The target is a FABP domain-containing protein from oysters (Ostreidae).

Target sequence: GLQVFDLQTKIAKIKMANFVGRWEDTGDKENFEEFATAMGLPADILEKYRATKHTIQYGINGNTWTMNLSSTFFPGKEKVYTFEIGKDMNDTGLDGNPIKSVVTVVSDNEISENMKVKMGDSWKDYKVSRKVDGDTMTTTVSAFGKTMSSKQRKLK

Starting binder sequence: DEDWWDSLSPEEKEYVLAQYRELKREIRADARRLAEKGDPEAARRLLEAFKEKIREYFGDVEELDLDD

Predicted complex (target, then binder):
Amino acid sequence: GLQVFDLQTKIAKIKMANFVGRWEDTGDKENFEEFATAMGLPADILEKYRATKHTIQYGINGNTWTMNLSSTFFPGKEKVYTFEIGKDMNDTGLDGNPIKSVVTVVSDNEISENMKVKMGDSWKDYKVSRKVDGDTMTTTVSAFGKTMSSKQRKLK
Amino acid sequence: DEDWWDSLSPEEKEYVLAQYRELKREIRADARRLAEKGDPEAARRLLEAFKEKIREYFGDVEELDLDD
């Protein structure tokens, strides 16, 4: 049967409601240049990448999440990802490269994603954290020994 | 907290209510199994623990009422 400790975990999931909605990059970024350099981005396209803004829309229906993703780097393109917490998802990014992803819940206001992106002949590991505080989301990306962050605001 | 509930959009409220209803159904089923196994006091304790945890996490929100 259900134990009290299981109740806390199950009840905490109810607060995941704070992720539901549409989120738009504010343009605030931390440590972007060090991260981009470690990733190997050529200097001549650095400004285009820095100026890139994402829009993220989350929906939750039972155990299934949807994430609509678009980016100013790829005008007119949108990807819709459907995934279950804790389970593998295989799809492609906005750039068409294969991705593998597992999203897990860290707390009632934070999710984590272990993501692999195929770049050329190799897979690169990214760890992504998304934490919600009111109408602000902070996204942290760690890869290549570096970490950067960005902020999103919930649209009304 | 009532402020938390009032801050939610209709879509967010629907998510909360759906999750709450599913959990409530699960808890009631567990309580019934305990009573059928001959432990009605454990069944009552489980229902009271659930009620207490909901209030602890969310405050007194009418829409998240365990009773009936």
């Amino acid at each position: 049967g259900l134990q009290v400790f299981d109740l806390q975990t199950k009840i905490a999931k109810i607060k995941m409601a704070n992720f539901v909605g549409r989120w738009e990059d504010t343009g605030d970024k931390e440590n972007f240049e060090e991260f981009a350099t470690a990733m190997g981005l050529p200097a001549d396209i650095l400004e285009k990448y820095r100026a890139t803004k994402h829009t993220i829309q989350y929906g939750i229906n039972g155990n299934t999440w949807t994430m609509n993703l678009s980016s100013t780097f790829f005008p007119g393109k949108e990807k819709v990802y459907t995934f279950e917490i804790g389970k593998d998802m295989n799809d492609t990014g906005l750039d068409g490269n294969p991705i593998k992803s597992v999203v897990t819940v860290v707390s009632d206001n934070e999710i984590s994603e272990n993501m692999k992106v195929k770049m050329g002949d190799s897979w690169k590991d990214y760890k992504v954290s998304r934490k919600v505080d009111g109408d602000t989301m902070t996204t942290t990306v760690s890869a290549f020994g570096k970490t950067m962050s960005s902020k999103q605001r919930k649209l009304k | 907290d009532e402020d938390w509930w009032d801050s939610l959009s209709p879509e967010e409220k629907e998510y909360v209510l759906a999750q709450y209803r599913e959990l409530k159904r699960e808890i009631r089923a567990d309580a019934r199994r305990l009573a059928e196994k001959g432990d009605p006091e454990a069944a009552r304790r489980l229902l009271e623990a659930f009620k207490e945890k909901i209030r602890e996490y969310f405050g007194d929100v009418e829409e998240l009422d365990l009773d009936d």

All structures and binding outcomes described here are computed predictions, and none has been measured.

## Round 1: E12N, V16L, K53Q

In the E12N, V16L, K53Q variant, predicted recognition of the target is poorer, so the starting design remains the incumbent. In that design, binder Glu12 forms a salt bridge with target Lys154 and rests against Ala17 and Val20. Binder Val16 meets target Ile14, and binder Lys53 lies along Gln8 and Ile11. The variant cannot be placed reliably, and no single mutation can be blamed.

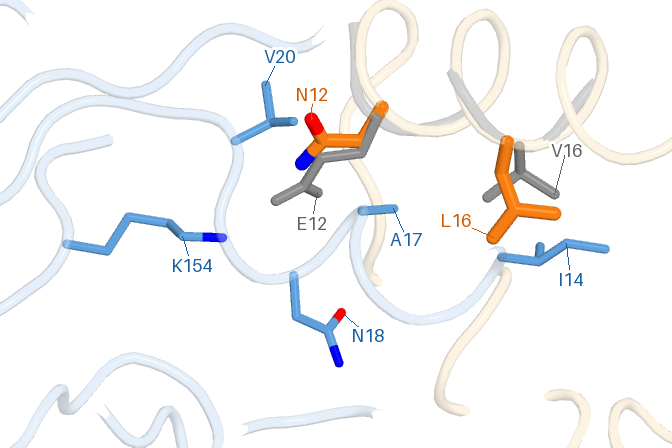
E12N and V16L laid onto the earlier pose near target Ile14, Ala17, Val20 and Lys154, with old side chains gray, new ones orange and target residues blue. Here and below, any dashes link polar atoms that lie close in one sampled model; the text follows the consensus of the predictions, so the two can differ.

## Round 2: E12Q

E12Q on the binder raises predicted binding, and the variant becomes the incumbent. From the binder's first helix, Gln12 hydrogen-bonds to the target backbone at Ala17, Asn18 and Val20, where a target helix gives way to a loop. It still touches Val20, and a hydrogen bond to Lys154 replaces the salt bridge. Glutamine has glutamate's reach but can donate hydrogen bonds as well as accept them, which probably suits this stretch of backbone.

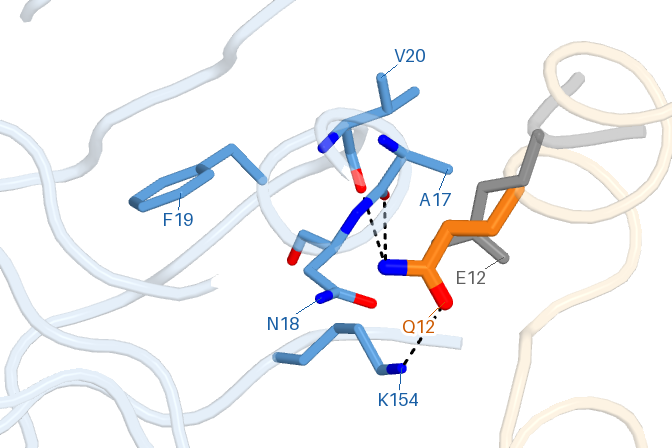
E12Q with target Ala17, Asn18, Val20 and Lys154.

## Round 3: E11D, Q12F, V16K

Predicted binding after E11D, Q12F and V16K is sharply reduced, and no dependable pose emerges. The mutations shorten the binder side chain touching target Val20, remove the hydrogen-bonding amide at position 12 and put a charge beside target Ile14. Any of these could contribute.

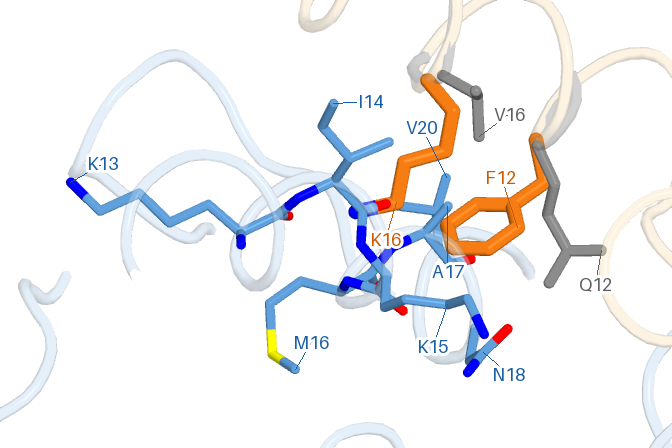
Q12F and V16K laid onto the earlier pose, near target Ile14, Ala17, Asn18 and Val20.

## Round 4: V16L, E26R, Y57F

The V16L, E26R, Y57F variant is predicted to recognize the target far less well, and its placement is uncertain. Binder Glu26 pairs with target Lys10 in the incumbent, so arginine could turn attraction into repulsion. Leucine also reshapes the contact with target Ile14, while binder Tyr57, beside target Ile11 and Ala12, loses its hydroxyl. Both variants carrying V16L so far fare badly, but neither isolates it.

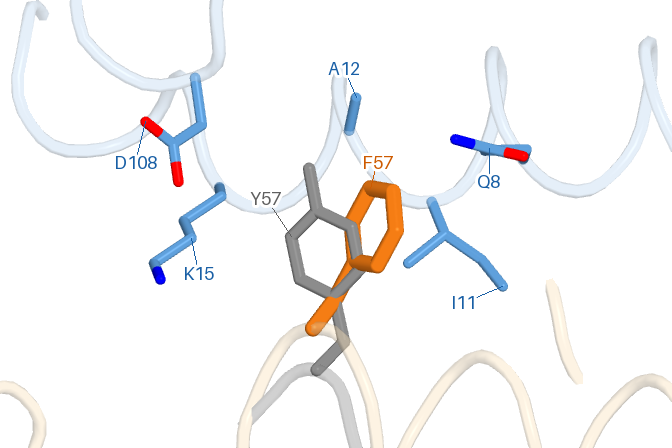
Y57F with target Gln8, Ile11, Ala12 and Lys15.

## Round 5: A18E, Q19E, K53R

With A18E, Q19E and K53R on the binder, computed binding goes up, and all three carry forward. Binder Gln19 only grazes target Ile14, whereas Glu19 forms a salt bridge with Lys13. On the second helix, Arg53 keeps target Leu7 but gives up lysine's contacts with Gln8 and Ile11. Binder position 18 has no consistent contact before or after. The new charge pair is a plausible source of the gain, though it is not tested alone.

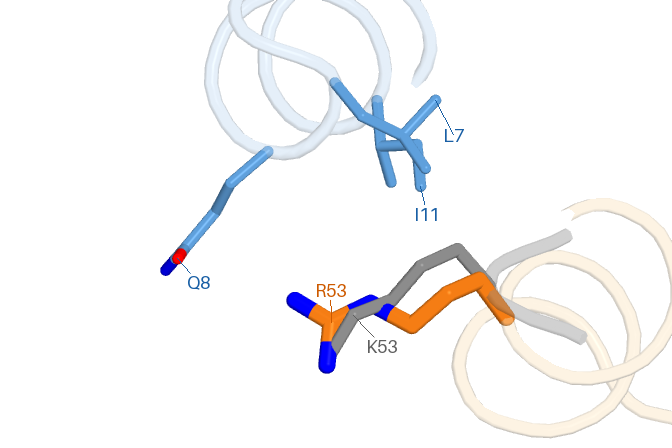
K53R with target Leu7, Gln8 and Ile11.

## Round 6: A49V

Predicted binding after A49V is essentially unchanged, and the incumbent stays. Ala49, on the binder's second helix, makes no lasting contact, and valine just brushes target Val4 and Leu7. The added nonpolar surface seems too peripheral to matter.

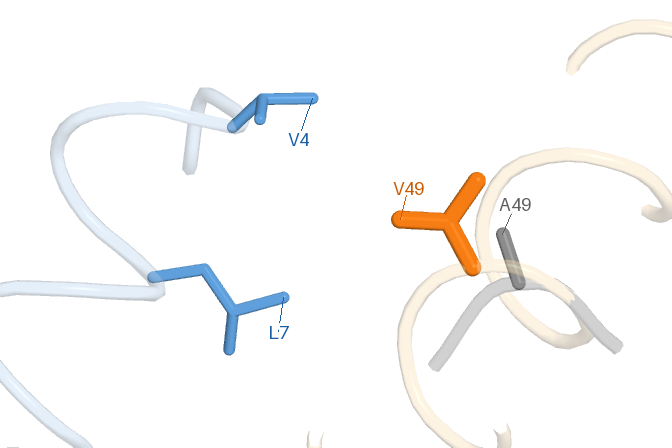
A49V with target Val4 and Leu7.

## Round 7: S7M, E11I, Q12Y

In the S7M, E11I, Q12Y variant, modelled recognition is much poorer, with no trustworthy pose. In the incumbent, binder Ser7 sits in a loop and hydrogen-bonds through its backbone to target Lys154, while Glu11 leans on Val20. Tyrosine at binder position 12 is unlikely to reproduce glutamine's bonds to the target backbone, but the other mutations may share the cost.

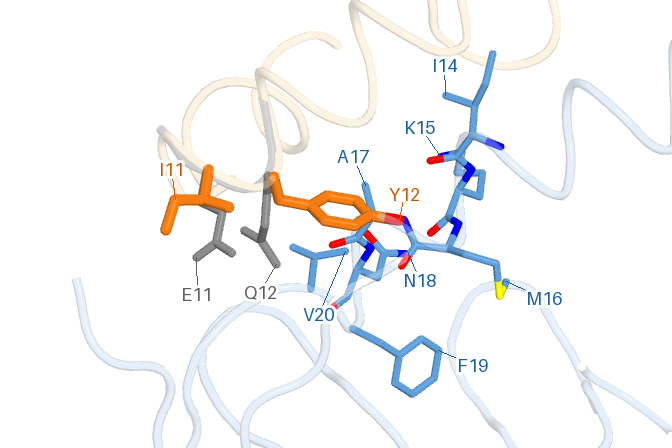
Q12Y and E11I laid onto the earlier pose, near target Ala17, Asn18 and Val20.

## Round 8: V16K

V16K on the binder sends predicted binding far below the incumbent's. Valine provides a compact, nonpolar partner for target Ile14, and with lysine the complex has no convincing arrangement. A long, charged side chain probably fits poorly against that hydrophobic surface. This mutation alone could account for the loss in round 3.

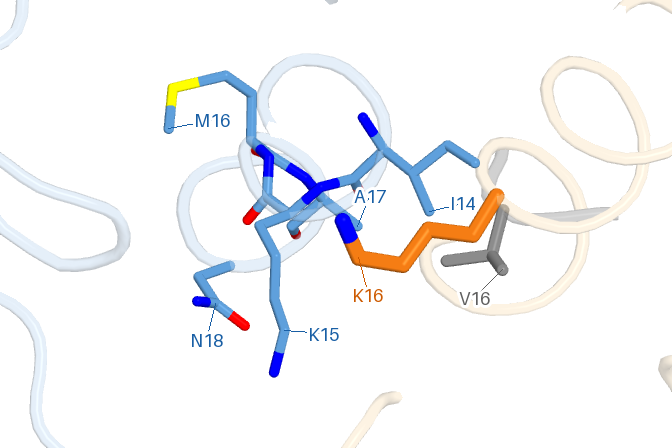
V16K laid onto the earlier pose, near target Ile14, Lys15 and Ala17.

## Round 9: E11Y

Expected binding after E11Y is reduced. Binder Glu11 lies against target Val20, but the larger tyrosine hardly reaches that residue. Binder Arg53 picks up a contact with target Gln8 without making up the difference. A rigid ring may follow this target loop less well than glutamate's flexible chain.

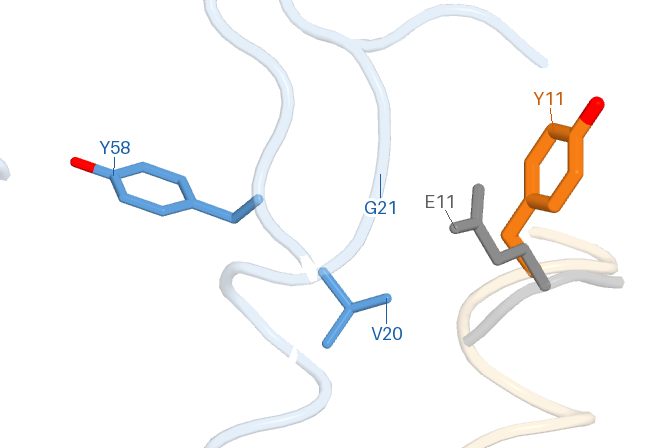
E11Y with target Val20, Gly21 and Tyr58.

## Round 10: E11T, Q12V, R53N

For the E11T, Q12V, R53N variant, predicted recognition is far poorer, and the binder finds no reliable placement. Each mutation shortens a side chain that touches the target: Glu11 at target Val20, Gln12 at the Ala17 to Val20 stretch and Lys154, and Arg53 at Leu7. Valine also has no side-chain group for hydrogen bonding. Their separate effects are unresolved.

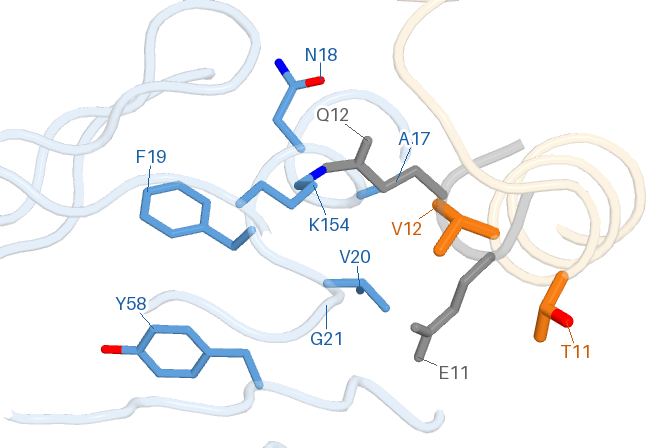
Q12V and E11T with target Ala17, Asn18, Val20 and Lys154.

## Round 11: Y20E, F50L, F58W

Y20E, F50L and F58W on the binder bring predicted binding down steeply. Binder Phe58 spans target Ile11, Ile14 and Lys15, whereas tryptophan retains only Ile14. Binder Leu50 still meets target Leu7, and position 20 skims Ile14 as before. Small gains appear elsewhere, with binder Gln12 against target Ala17 and binder Glu26 against Lys10. Poorer coverage at position 58 is a likely contributor, although replacing the other aromatics could also unsettle the binder's own fold.

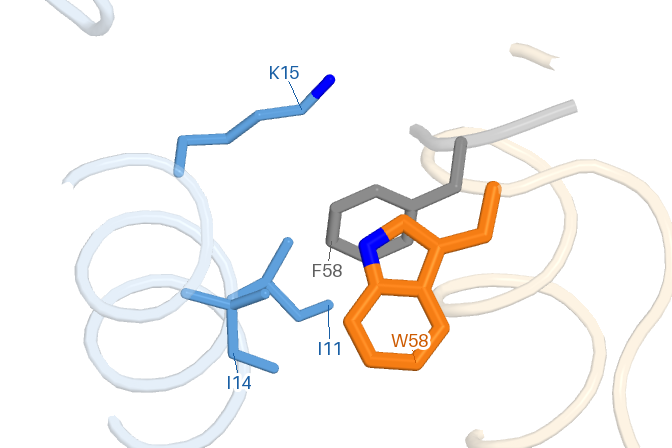
F58W with target Ile11, Ile14 and Lys15.

## Round 12: Y57S

Predicted binding after Y57S is improved, and this variant takes over as the incumbent. Serine, on the binder's second helix, keeps tyrosine's contact with target Ile11 and adds a hydrogen bond from its backbone to Lys15. The ring is evidently dispensable in the model, and removing it may let the helix settle more favorably against the target.

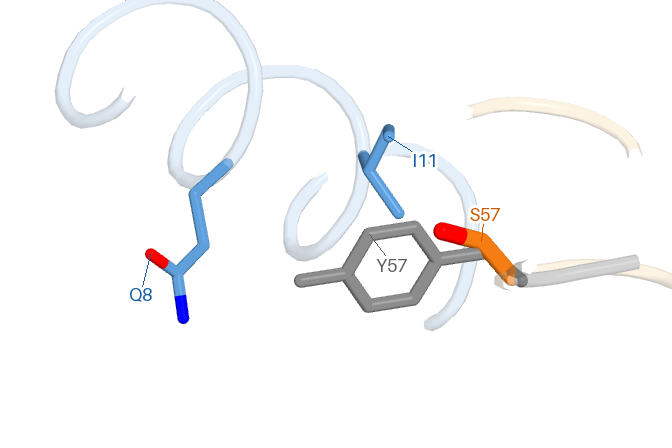
Y57S with target Gln8 and Ile11.

## Round 13: Y15Q

In the Y15Q variant, computed recognition is much weaker. Binder Tyr15 nestles among target Ile14, Ala17, Val20 and Ile60 and hydrogen-bonds to the backbone of Lys13. With glutamine, no credible pose remains. An amide can hydrogen-bond but lacks the ring's broad nonpolar face, which suggests that tyrosine is an anchor here.

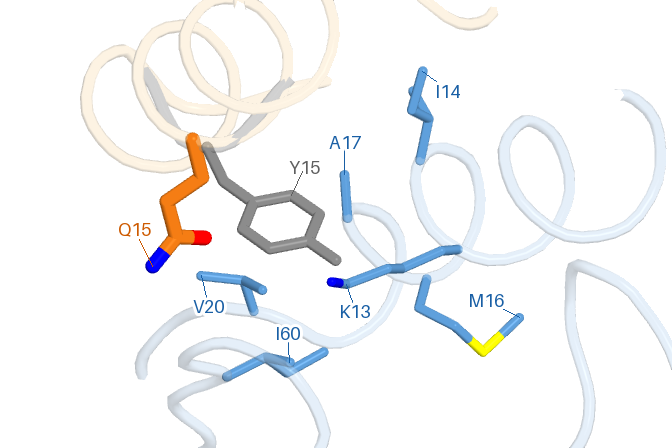
Y15Q laid onto the earlier pose, near target Lys13, Ile14, Ala17, Val20 and Ile60.

## Round 14: Q12M, E26G, F50W

With Q12M, E26G and F50W, the binder's predicted binding falls well below the incumbent's. Met12 touches target Ala17 and Val20 but makes none of glutamine's hydrogen bonds. Gly26 forfeits the salt bridge to target Lys10, while Trp50 stays against Leu7, now joined by binder Ile27. Binder Ser7, Glu11 and Tyr15 lose their contacts with target Lys154, Val20 and Ile14, respectively. The interface appears to loosen around position 12, though the mutations cannot be separated.

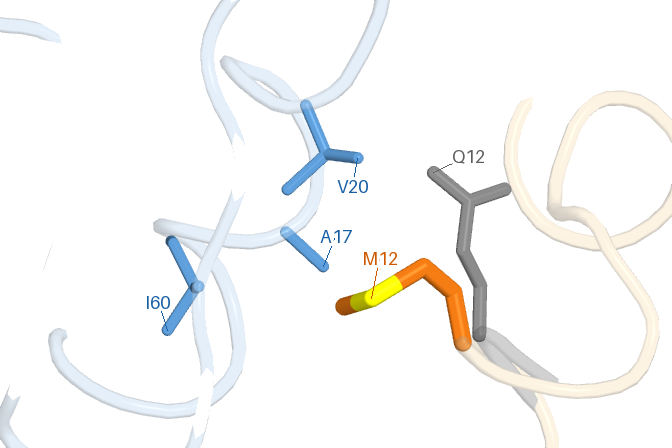
Q12M, with the old binder laid onto the new pose, near target Ala17, Val20 and Ile60.

## Round 15: W4Y, Q12E, Y15E

Modelled binding after W4Y, Q12E and Y15E is greatly reduced, and the pose is indeterminate. In the incumbent, binder Trp4 reaches from a loop to lie against target Lys15 and hydrogen-bond to Asn18. The variant shrinks that ring, removes the amide at position 12 and puts a charge in Tyr15's largely nonpolar site. Round 13 suggests that losing the tyrosine could be enough by itself.

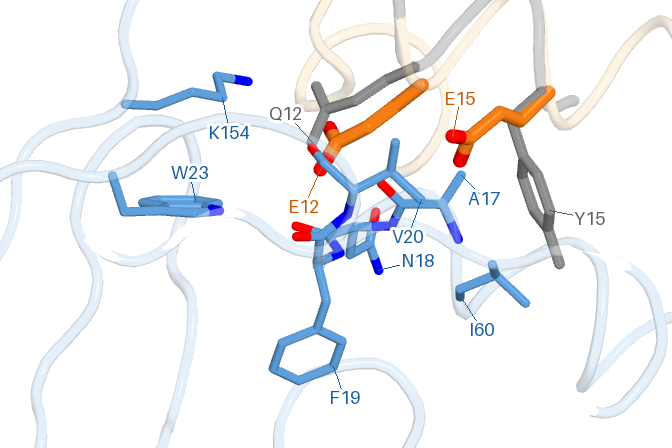
Q12E and Y15E laid onto the earlier pose, near target Ala17, Val20, Ile60 and Lys154.

## Round 16: Q12E

In the Q12E variant, predicted recognition is far poorer. Glutamate touches target Val20 and restores the starting salt bridge to Lys154, but the hydrogen bonds to the target backbone disappear. Binder Trp4 also slips off target Lys15, Ser7 loses its bond to Lys154, and Tyr15 parts from Val20. This reversal supports round 2: the amide seems to hold the surrounding interface in place better than the charge pair does.

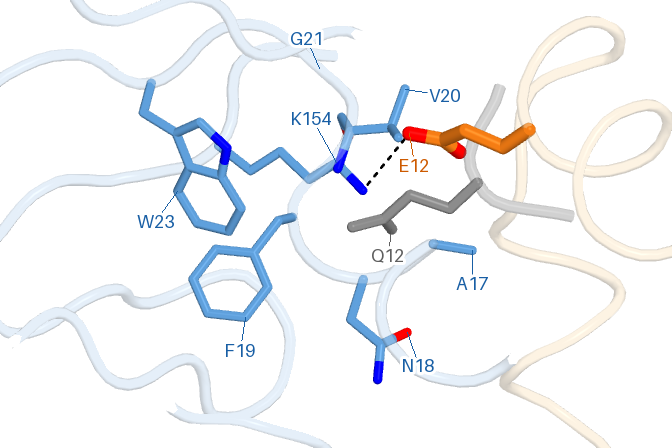
Q12E with target Ala17, Asn18, Val20 and Lys154.

## The final design and what the target favors

The best design is the round 12 variant, carrying E12Q, A18E, Q19E, K53R and Y57S. It is predicted to bind far better than the start, with a confidently modelled interface.

Final binder sequence: DEDWWDSLSPEQKEYVLEEYRELKREIRADARRLAEKGDPEAARRLLEAFKERIRESFGDVEELDLDD

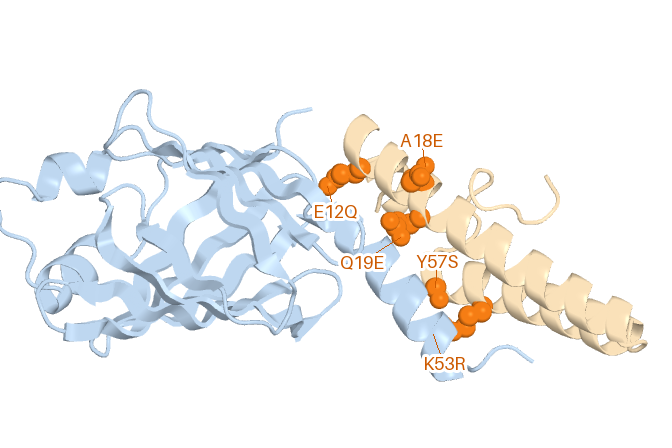
The whole final complex, with the target pale blue, the binder pale orange and the side chains that differ from the start as orange spheres.

The predictions favor a binder that covers the nonpolar face of the target's helix and hydrogen-bonds to the backbone at its end. Single mutations give the firmest evidence. They favor glutamine at binder position 12 for the backbone of target Ala17, Asn18 and Val20, tyrosine at 15 for the site between Ile14, Ala17, Val20 and Ile60, and compact, nonpolar valine at 16 against Ile14. Small serine is preferred to tyrosine at 57, and glutamate to tyrosine at 11.

Other preferences rest on contacts and combined mutations. Binder Leu23, Ile27, Phe50, Ile54 and Phe58 supply hydrophobic cover for target Leu2, Leu7, Ile11 and Ile14, with Arg53 alongside Leu7 and Ile11. Acidic side chains at binder positions 19 and 26 complement target Lys13 and Lys10, and binder Trp4 engages Lys15 and Asn18.

The predictions argue against trading the amide at binder position 12 for a salt bridge, giving up the ring at 15 or placing lysine at 16. They offer no support for extra bulk either: it is neutral at 49, costly at 11 and part of losing combinations at 50 and 58.